Fitting an antibody to a helix on a DUF4286 family protein

The surface to be covered is a helical stretch and the loop after it on a DUF4286 family protein from Bacteroidota, possibly one domain of the full protein. The binder is an antibody Fv. Every structure and every conclusion about binding here comes from computational prediction, not measurement.

Target: MYIYNVTINIDETIHQEWLVWIENHIREMLATGRFLSARLIQVLVEEETGGVTYSIQYTADSRKSF

Starting binder: VH: QVQLKQSGPGLVQPGGSLSITCTVSGFSYNSGSTHWVRQSPGKGLEWLGVITSDGLTGYNTPFTSRLSINKDNSKSQVFFKMNSLQSNDTAIYYCARIDFYRPMAMHYWGQGTLVTVSA VL: DIQMTQSPVILSVSPGERVSFSCRASQSVSNFLHWYQQRTNGSPRLLIKYATTLESGIPSRFSGSGSGTDFTLSINSVESEDIADYYCQQVFSSPYTFGAGTKLELK

In silico complex, binder last:
């Protein structure tokens, strides 16, 4: 089992719009058939520039899915 | 207003290759996935594959060996290429895209490209 | 792959009649089911998303119902502009399969 992780800091002014977008984007990534599942995780860290940090984790059976 | 425009109709010899360009206009291209669907008398509407905004592709299993989807974000274009066409690949080929803020519904469709594989 | 079965193949109706289109999935697709209209020489047009949600700009005479395996599209009073083919599509798991369609025609 492999995990593809993307970590991203999201500016406060676009945070709510981004949450809608990322939900749809995760579903489109799953549409490729390359991943078994996905998780959206808030990373509890203070950024000097502000914003909210997320980790998006996709699980896969094989490295070929990447 | 969003529009998807496809390159024109094609006549392909058996064993030949098909290339279609889908050009997206009217709104940000880079934020969504592009899906490809074909329509034929024998199989009806058939989902072929997808390219995500990040450039990741997925193909319907029967097509994995002969289909490739690519894009050029600077031109707002998606490229569909299929090899080894036979007569049962005769169909209308569509590109389609979701709304930026809407879940997985193919809201925007190209006009279709009729592809004929001569017998 | 999830098979989508639409019935009947053809619906013949008079203007003003209520009509219903059936779509059945070979396994549960939850509410991940869309309905499309296709007029002669046109591209598919999204009508209903997620089984029940009317797409913006679609007339209120269209409605969708069902979940799991059994889904229905309804037109409560058919108009002449509704003459078209109608397709369901599941988006629960890849590949995203379509039904074979139901043709709506005038008597």
């Amino acid at each position: 089992m492999y995990i593809y992780n993307v970590t991203i800091n999201i500016d406060e002014t676009i945070h709510q719009e981004w949450l809608v977008w990322i939900e749809n984007h995760i579903r489109e990534m799953l549409a490729t058939g390359r991943f078994l599942s996905a998780r959206l995780i808030q990373v509890l860290v203070e950024e000097e520039t502000g914003g909210v940090t997320y980790s998006i984790q996709y699980t896969a059976d094989s490295r070929k899915s990447f | 207003q969003v529009q998807l425009k496809q390159s024109g109709p094609g006549l392909v010899q058996p064993g030949g290759s098909l290339s279609i360009t889908c050009t997206v206009s009217g709104f940000s291209y880079n934020s969504g996935s592009t899906h490809w669907v074909r329509q034929s008398p024998g199989k009806g509407l058939e989902w072929l594959g997808v390219i995500t905004s990040d450039g990741l592709t997925g193909y319907n299993t029967p097509f994995t060996s002969r289909l490739s989807i690519n894009k050029d974000n600077s031109k707002s274009q998606v490229f569909f290429k299929m090899n080894s066409l036979q007569s049962n690949d005769t169909a209308i080929y569509y590109c389609a895209r979701i709304d930026f803020y809407r879940p997985m519904a193919m809201h925007y469709w190209g006009q279709g490209t009729l592809v004929t594989v001569s017998a | 792959d999830i098979q989508m079965t639409q019935s009947p193949v053809i619906l013949s109706v008079s203007p003003g009649e209520r009509v219903s289109f059936s779509c059945r999935a070979s396994q549960s697709v939850s509410n991940f089911l869309h309905w499309y209209q296709q007029r002669t020489n046109g591209s598919p047009r999204l009508l209903i998303k997620y089984a029940t949600t009317l797409e913006s700009g679609i007339p209120s005479r269209f409605s969708g119902s069902g979940s799991g395996t059994d889904f229905t599209l309804s037109i409560n009073s058919v108009e002449s502009e509704d003459i078209a083919d109608y397709y369901c599509q599941q988006v629960f798991s890849s590949p995203y399969t379509f039904g074979a369609g139901t043709k709506l025609e005038l008597k």

H: marks heavy-chain residues and L: light-chain residues, numbered sequentially along each chain; unprefixed residues are the target's. Each step makes substitutions in the parent, the best design so far, and is compared with it.

Do H:L56S and H:G58P in CDR-H2, with H:I98V in CDR-H3, strengthen or weaken the complex? Prediction: they weaken it. Two side chains shrink and a flexible glycine becomes rigid, but neither the starting design nor this variant docks reliably, so contacts cannot explain the result.

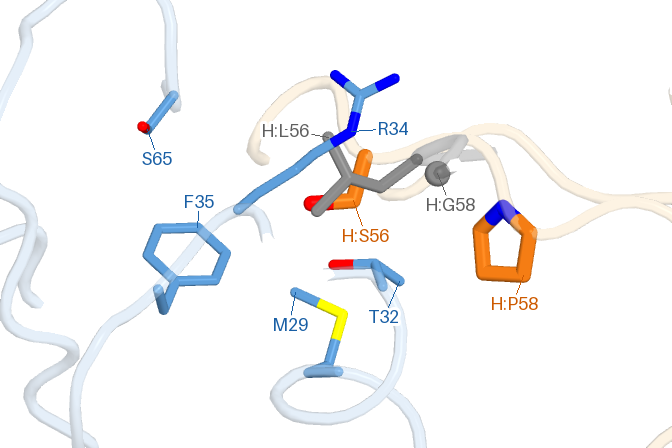
H:L56S and H:G58P near M29, T32 and R34, with old side chains gray, new ones orange and target residues blue. In every panel, a dashed line is a polar contact in that particular model; only those that persist from model to model count as bonds in the text.

Is binding worse or better with H:S33R in CDR-H1, H:G58F and H:R102E in CDR-H3? Prediction: worse. Added bulk and rearranged charges leave the binder's placement uncertain, with no dependable contacts to interpret.

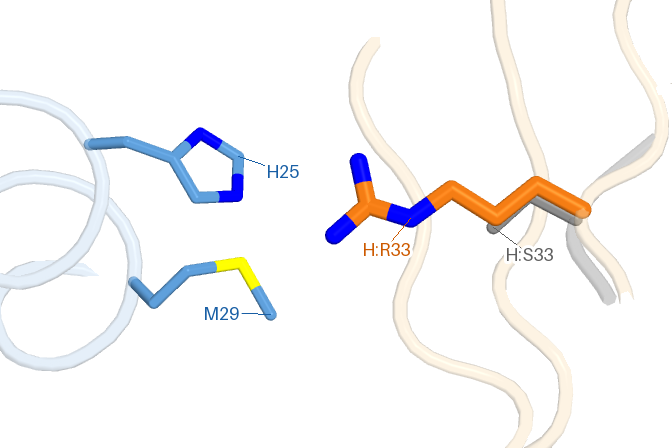
H:S33R near H25 and M29, with the parent overlaid on the variant's pose.

Do H:Y101F and H:R102I, with L:Y50V in CDR-L2, make the binder less effective? Prediction: yes, less effective. Removing two hydroxyls and a charge makes the loops greasier, yet no clear binding mode emerges.

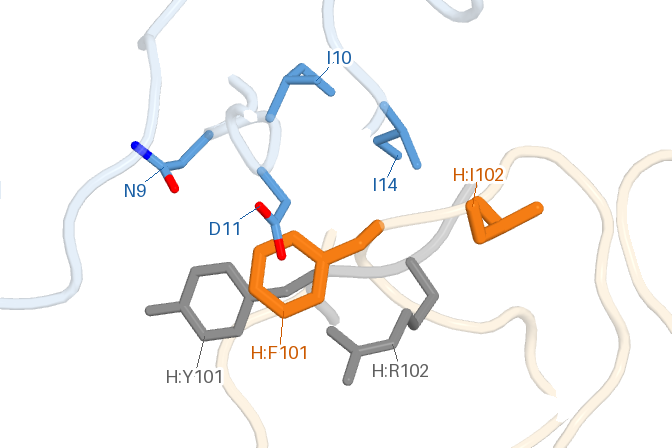
H:Y101F and H:R102I near N9, I10, D11 and I14, with the parent overlaid.

Can you say whether H:S33R, H:F100Y, H:Y101F and, in CDR-L3, L:Y96R hurt or help binding? Prediction: they hurt. Two new arginines and a relocated hydroxyl again yield no trustworthy pose. The starting design remains the parent.

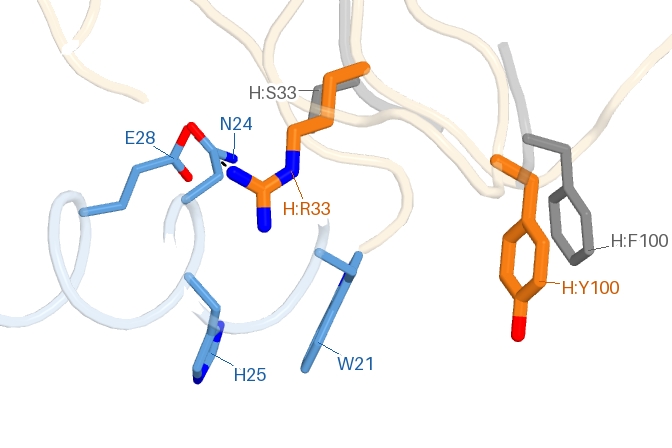
H:S33R and H:F100Y near W21, N24, H25 and E28, with the parent overlaid.

Do H:T52I in CDR-H2 and L:Y96W strengthen or weaken the complex? Prediction: they strengthen it greatly. A well-defined pose appears, in which H:I52 rests against E28, M29 and T32, and L:W96 covers A31. Isoleucine replaces threonine's hydroxyl with hydrocarbon, plausibly suiting the methionine and the carbon portions of its neighbors, while tryptophan offers alanine a broad face. Neither substitution is tested alone, and both enter the new parent.

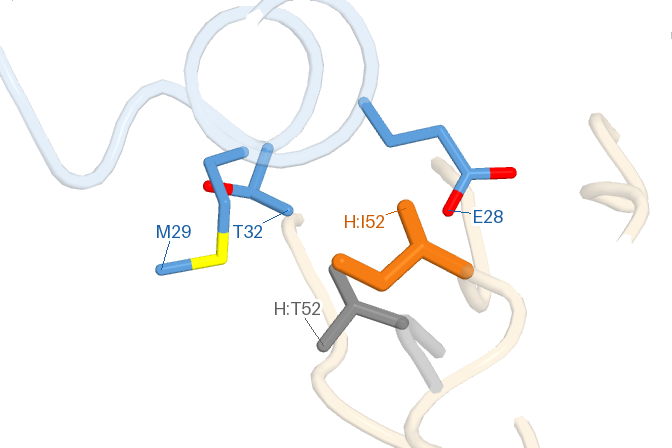
H:T52I beside E28, M29 and T32.

Is binding worse or better with H:V50I, H:I52L, H:F100V and H:R102N? Prediction: much worse. H:F100 lies across W21, N24, H25 and E28, whereas valine reaches only the first two. H:I50 adds E28 to its T32 contact, but H:L52 loses E28, and H:N102 gives up a glancing touch on N24. The pose shifts, and hydrogen bonds to E28 pass from H:S53 to H:S33 and H:H35. Losing the ring's coverage of the helix may contribute.

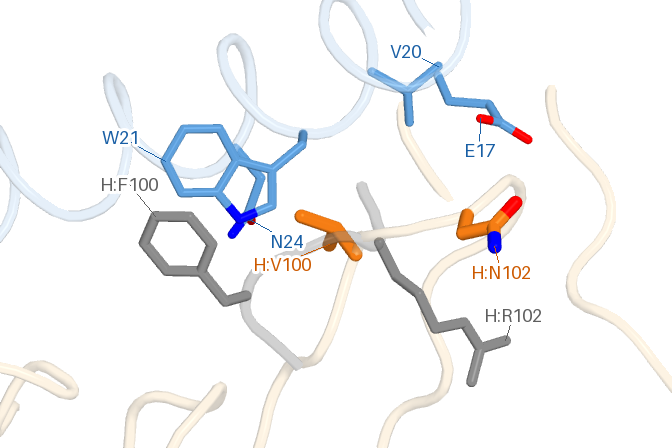
H:F100V and H:R102N near E17, V20, W21 and N24, with the parent overlaid.

Do H:T57M, H:Y59M, H:Y101F and L:F92L make the binder less effective? Prediction: yes, less effective. H:M57 keeps the backbone hydrogen bond to R34, H:59 still only brushes T32, and L:92 makes no lasting contact either way. The clearest loss is at H:101, where tyrosine leans on V20 and W21 and phenylalanine does not. The hydroxyl may help seat the ring.

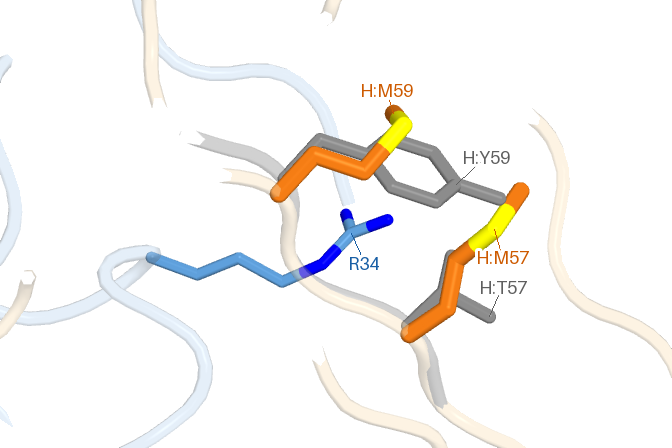
H:T57M and H:Y59M near R34.

Can you say whether H:S28V, H:P103G, H:M104D and L:S94A hurt or help binding? Prediction: they help. Where methionine simply rests on R27, H:D104 forms a salt bridge, and the backbone of L:V91 also gains a hydrogen bond to R27. H:G103 now grazes N24, while H:V28 stays off the interface. L:A94 trades serine's hydrogen bond to the A31 backbone for light contact with L30 through G33. Better pairing with the positive R27 is a plausible cause, though not isolated. All four are carried forward.

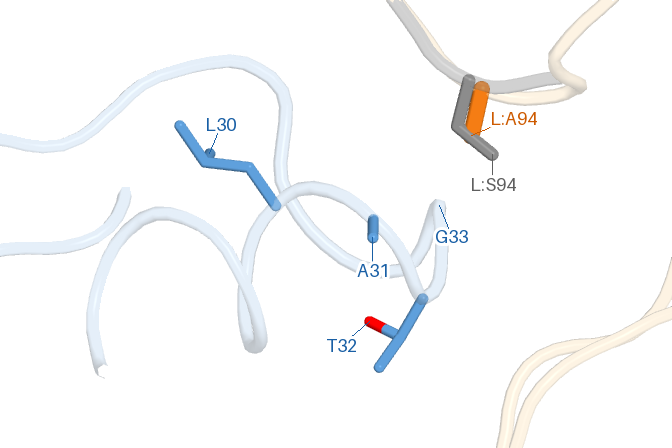
L:S94A beside L30, A31, T32 and G33.

Do H:I52V and L:A94S strengthen or weaken the complex? Prediction: they weaken it. L:S94 regains its bond to A31, but valine, one carbon shorter than isoleucine, no longer reaches T32. H:S53 also loses its hydrogen bonds to E28, which turns to the side chains of H:S33 and H:H35. The longer isoleucine may hold CDR-H2 in register.

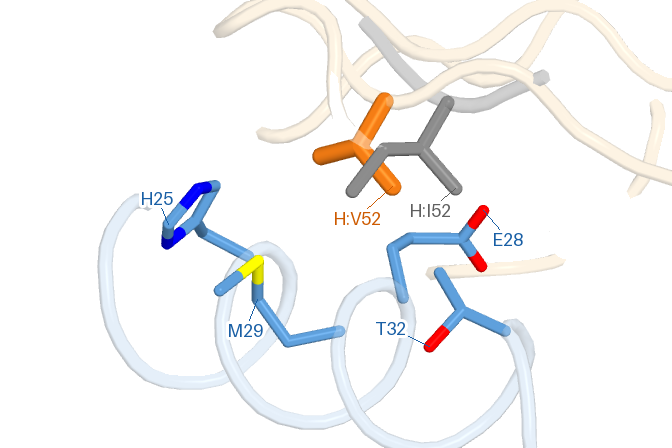
H:I52V beside H25, E28, M29 and T32.

Is binding worse or better with H:G32R, H:I52Y, H:S53K and L:F32L? Prediction: much worse. The binder no longer has a reliable pose. In the parent, the three heavy-chain positions cluster around E28, and L:F32 in CDR-L1 rests on R27. Arginine and lysine might seem good partners for glutamate, but together with tyrosine they probably overcrowd the site.

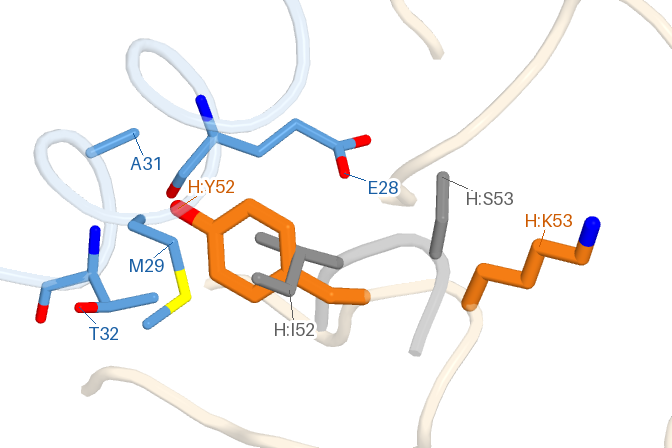
H:I52Y and H:S53K near E28, M29, A31 and T32, with the variant laid onto the parent's pose.

Do H:I52S, H:F100L, H:Y101W and L:V91T make the binder less effective? Prediction: yes, far less effective. Docking again becomes uncertain. The substitutions remove the hydrocarbon against M29, reshape both aromatic contacts near W21 and alter the residue whose backbone binds R27, so no single cause can be picked out.

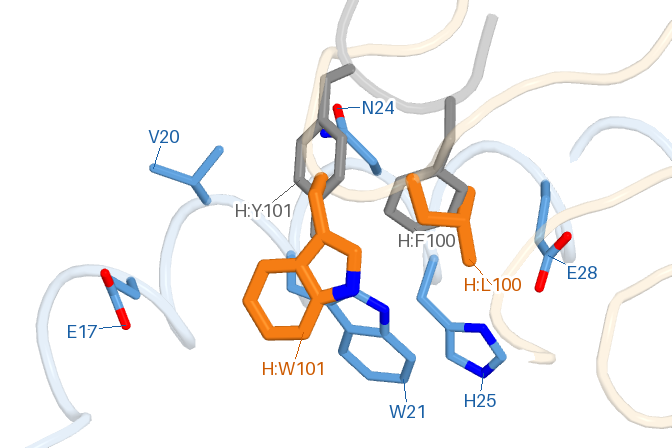
H:F100L and H:Y101W near E17, V20, W21, N24, H25 and E28.

Can you say whether H:Y59N and L:A94L hurt or help binding? Prediction: they hurt badly. H:59 skims T32 as before, and leucine sits more firmly on A31 than alanine does. Elsewhere, however, H:F100 loses H25, H:Y101 loses W21 and L:F32 loses R27. The larger side chain at L:94 may prop the binder away from the helix.

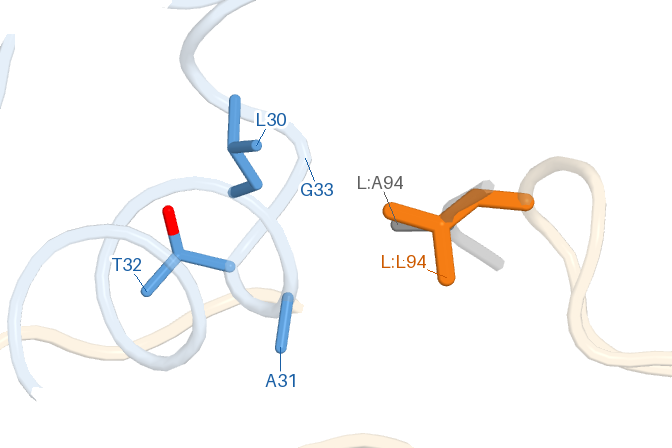
L:A94L beside L30, A31, T32 and G33.

Do H:L56D, H:G58H, L:A94I and L:W96L strengthen or weaken the complex? Prediction: they weaken it greatly. The binder adopts a different pose. H:L56 lies on M29, T32 and R34, but aspartate merely grazes R27, and L:96 moves from A31 to T32. H:H58 finds R27 and A31, and L:I94 finds E28, A31 and T32, yet these new contacts apparently cannot replace the original hydrophobic fit.

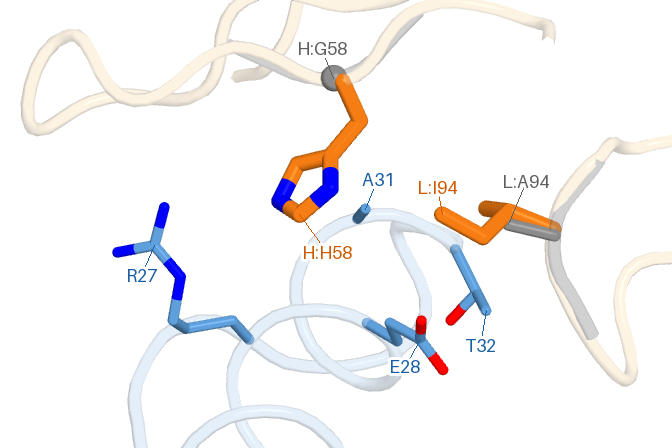
L:A94I and H:G58H near R27, E28, A31 and T32, with the parent overlaid.

Is binding worse or better with H:Y101Q, L:F32Y and L:V91Y? Prediction: worse. Glutamine gives up tyrosine's hold on V20 and W21 and only brushes N24. Both light-chain positions let go of R27, and H:F100 moves toward that arginine and away from W21 and N24. Uncovering the nonpolar V20 and W21 is a likely cost.

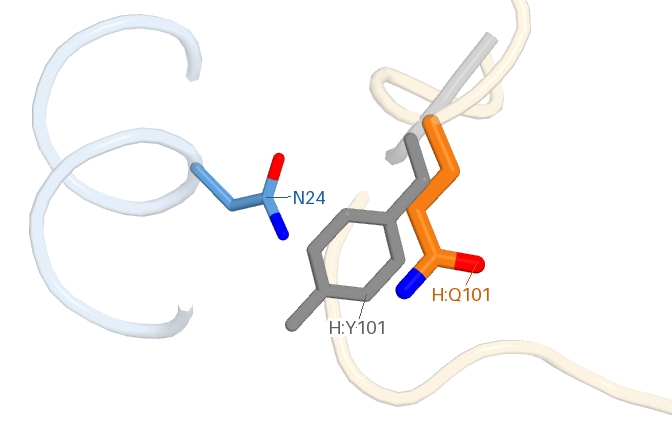
H:Y101Q near N24, with the parent overlaid.

Do H:T57P, H:R102G and L:A94S make the binder less effective? Prediction: no, more effective. L:S94 restores the hydrogen bond to the A31 backbone. H:P57 keeps the backbone bond to R34 and may stiffen its loop, while H:102 has no stable contact before or after. H:L56 loses T32, and H:D104 now rests on R27 without a salt bridge, so contacts explain the gain only partly. Since L:A94S also appears in a losing variant, it cannot simply take the credit. This design becomes the parent.

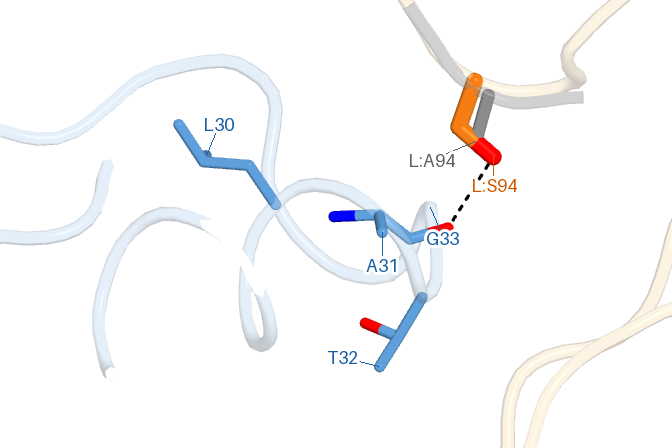
L:A94S beside L30, A31, T32 and G33.

Can you say whether H:I52L, H:S53R, H:G103S and H:D104M hurt or help binding? Prediction: they hurt badly. Leucine keeps isoleucine's three partners, methionine still lies against R27, and H:S103 loses only a faint touch on it. The conspicuous change is that H:R53 forfeits serine's hydrogen bonds to E28, just skimming it and W21. Here a short, well-placed donor seems more useful than an opposite charge.

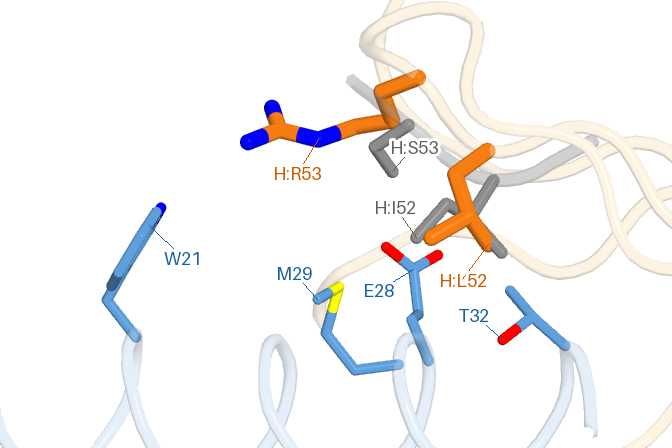
H:I52L and H:S53R near W21, E28, M29 and T32.

Do H:G103N and L:S94G strengthen or weaken the complex? Prediction: they weaken it greatly. No dependable pose remains. L:G94 lacks the hydroxyl that binds A31, but so does the tolerated alanine, so added flexibility, or crowding by H:N103 near R27, may matter more.

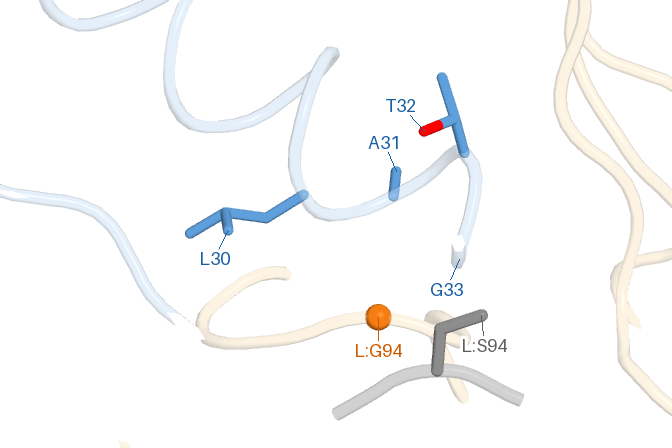
L:S94G near L30, A31, T32 and G33.

The best design overall is predicted to bind far better than the start, with a well-defined interface. It carries H:S28V, H:T52I, H:T57P, H:R102G, H:P103G, H:M104D and L:Y96W.

Final binder: VH: QVQLKQSGPGLVQPGGSLSITCTVSGFVYNSGSTHWVRQSPGKGLEWLGVIISDGLPGYNTPFTSRLSINKDNSKSQVFFKMNSLQSNDTAIYYCARIDFYGGDAMHYWGQGTLVTVSA VL: DIQMTQSPVILSVSPGERVSFSCRASQSVSNFLHWYQQRTNGSPRLLIKYATTLESGIPSRFSGSGSGTDFTLSINSVESEDIADYYCQQVFSSPWTFGAGTKLELK

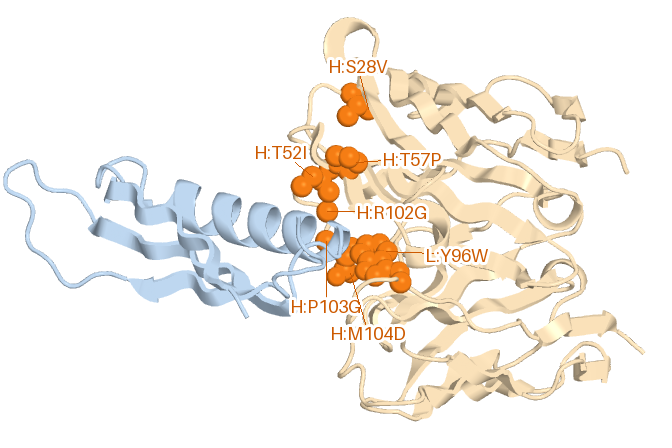
The final complex, with the target pale blue, the binder pale orange and side chains that differ from the start as orange spheres.

What does this target want? The predictions favor a hydrophobic cover over M29, A31 and T32, made of isoleucine at H:52, valine at H:50, leucine at H:56 and tryptophan at L:96. Earlier along the helix, they favor phenylalanine at H:100 across W21, N24, H25 and E28, and tyrosine at H:101 on V20 and W21. The favored polar contacts are compact: H:S53 bonds to E28, the H:57 backbone to R34 and L:S94 to the A31 backbone, while H:D104 sits against R27 with or without a salt bridge.

The same predictions argue against shortening or enlarging H:52, long basic residues at H:53, stripping the rings from H:100 and H:101, and anything but serine or alanine among the residues tried at L:94. Because substitutions always come in groups, each of these preferences is an inference.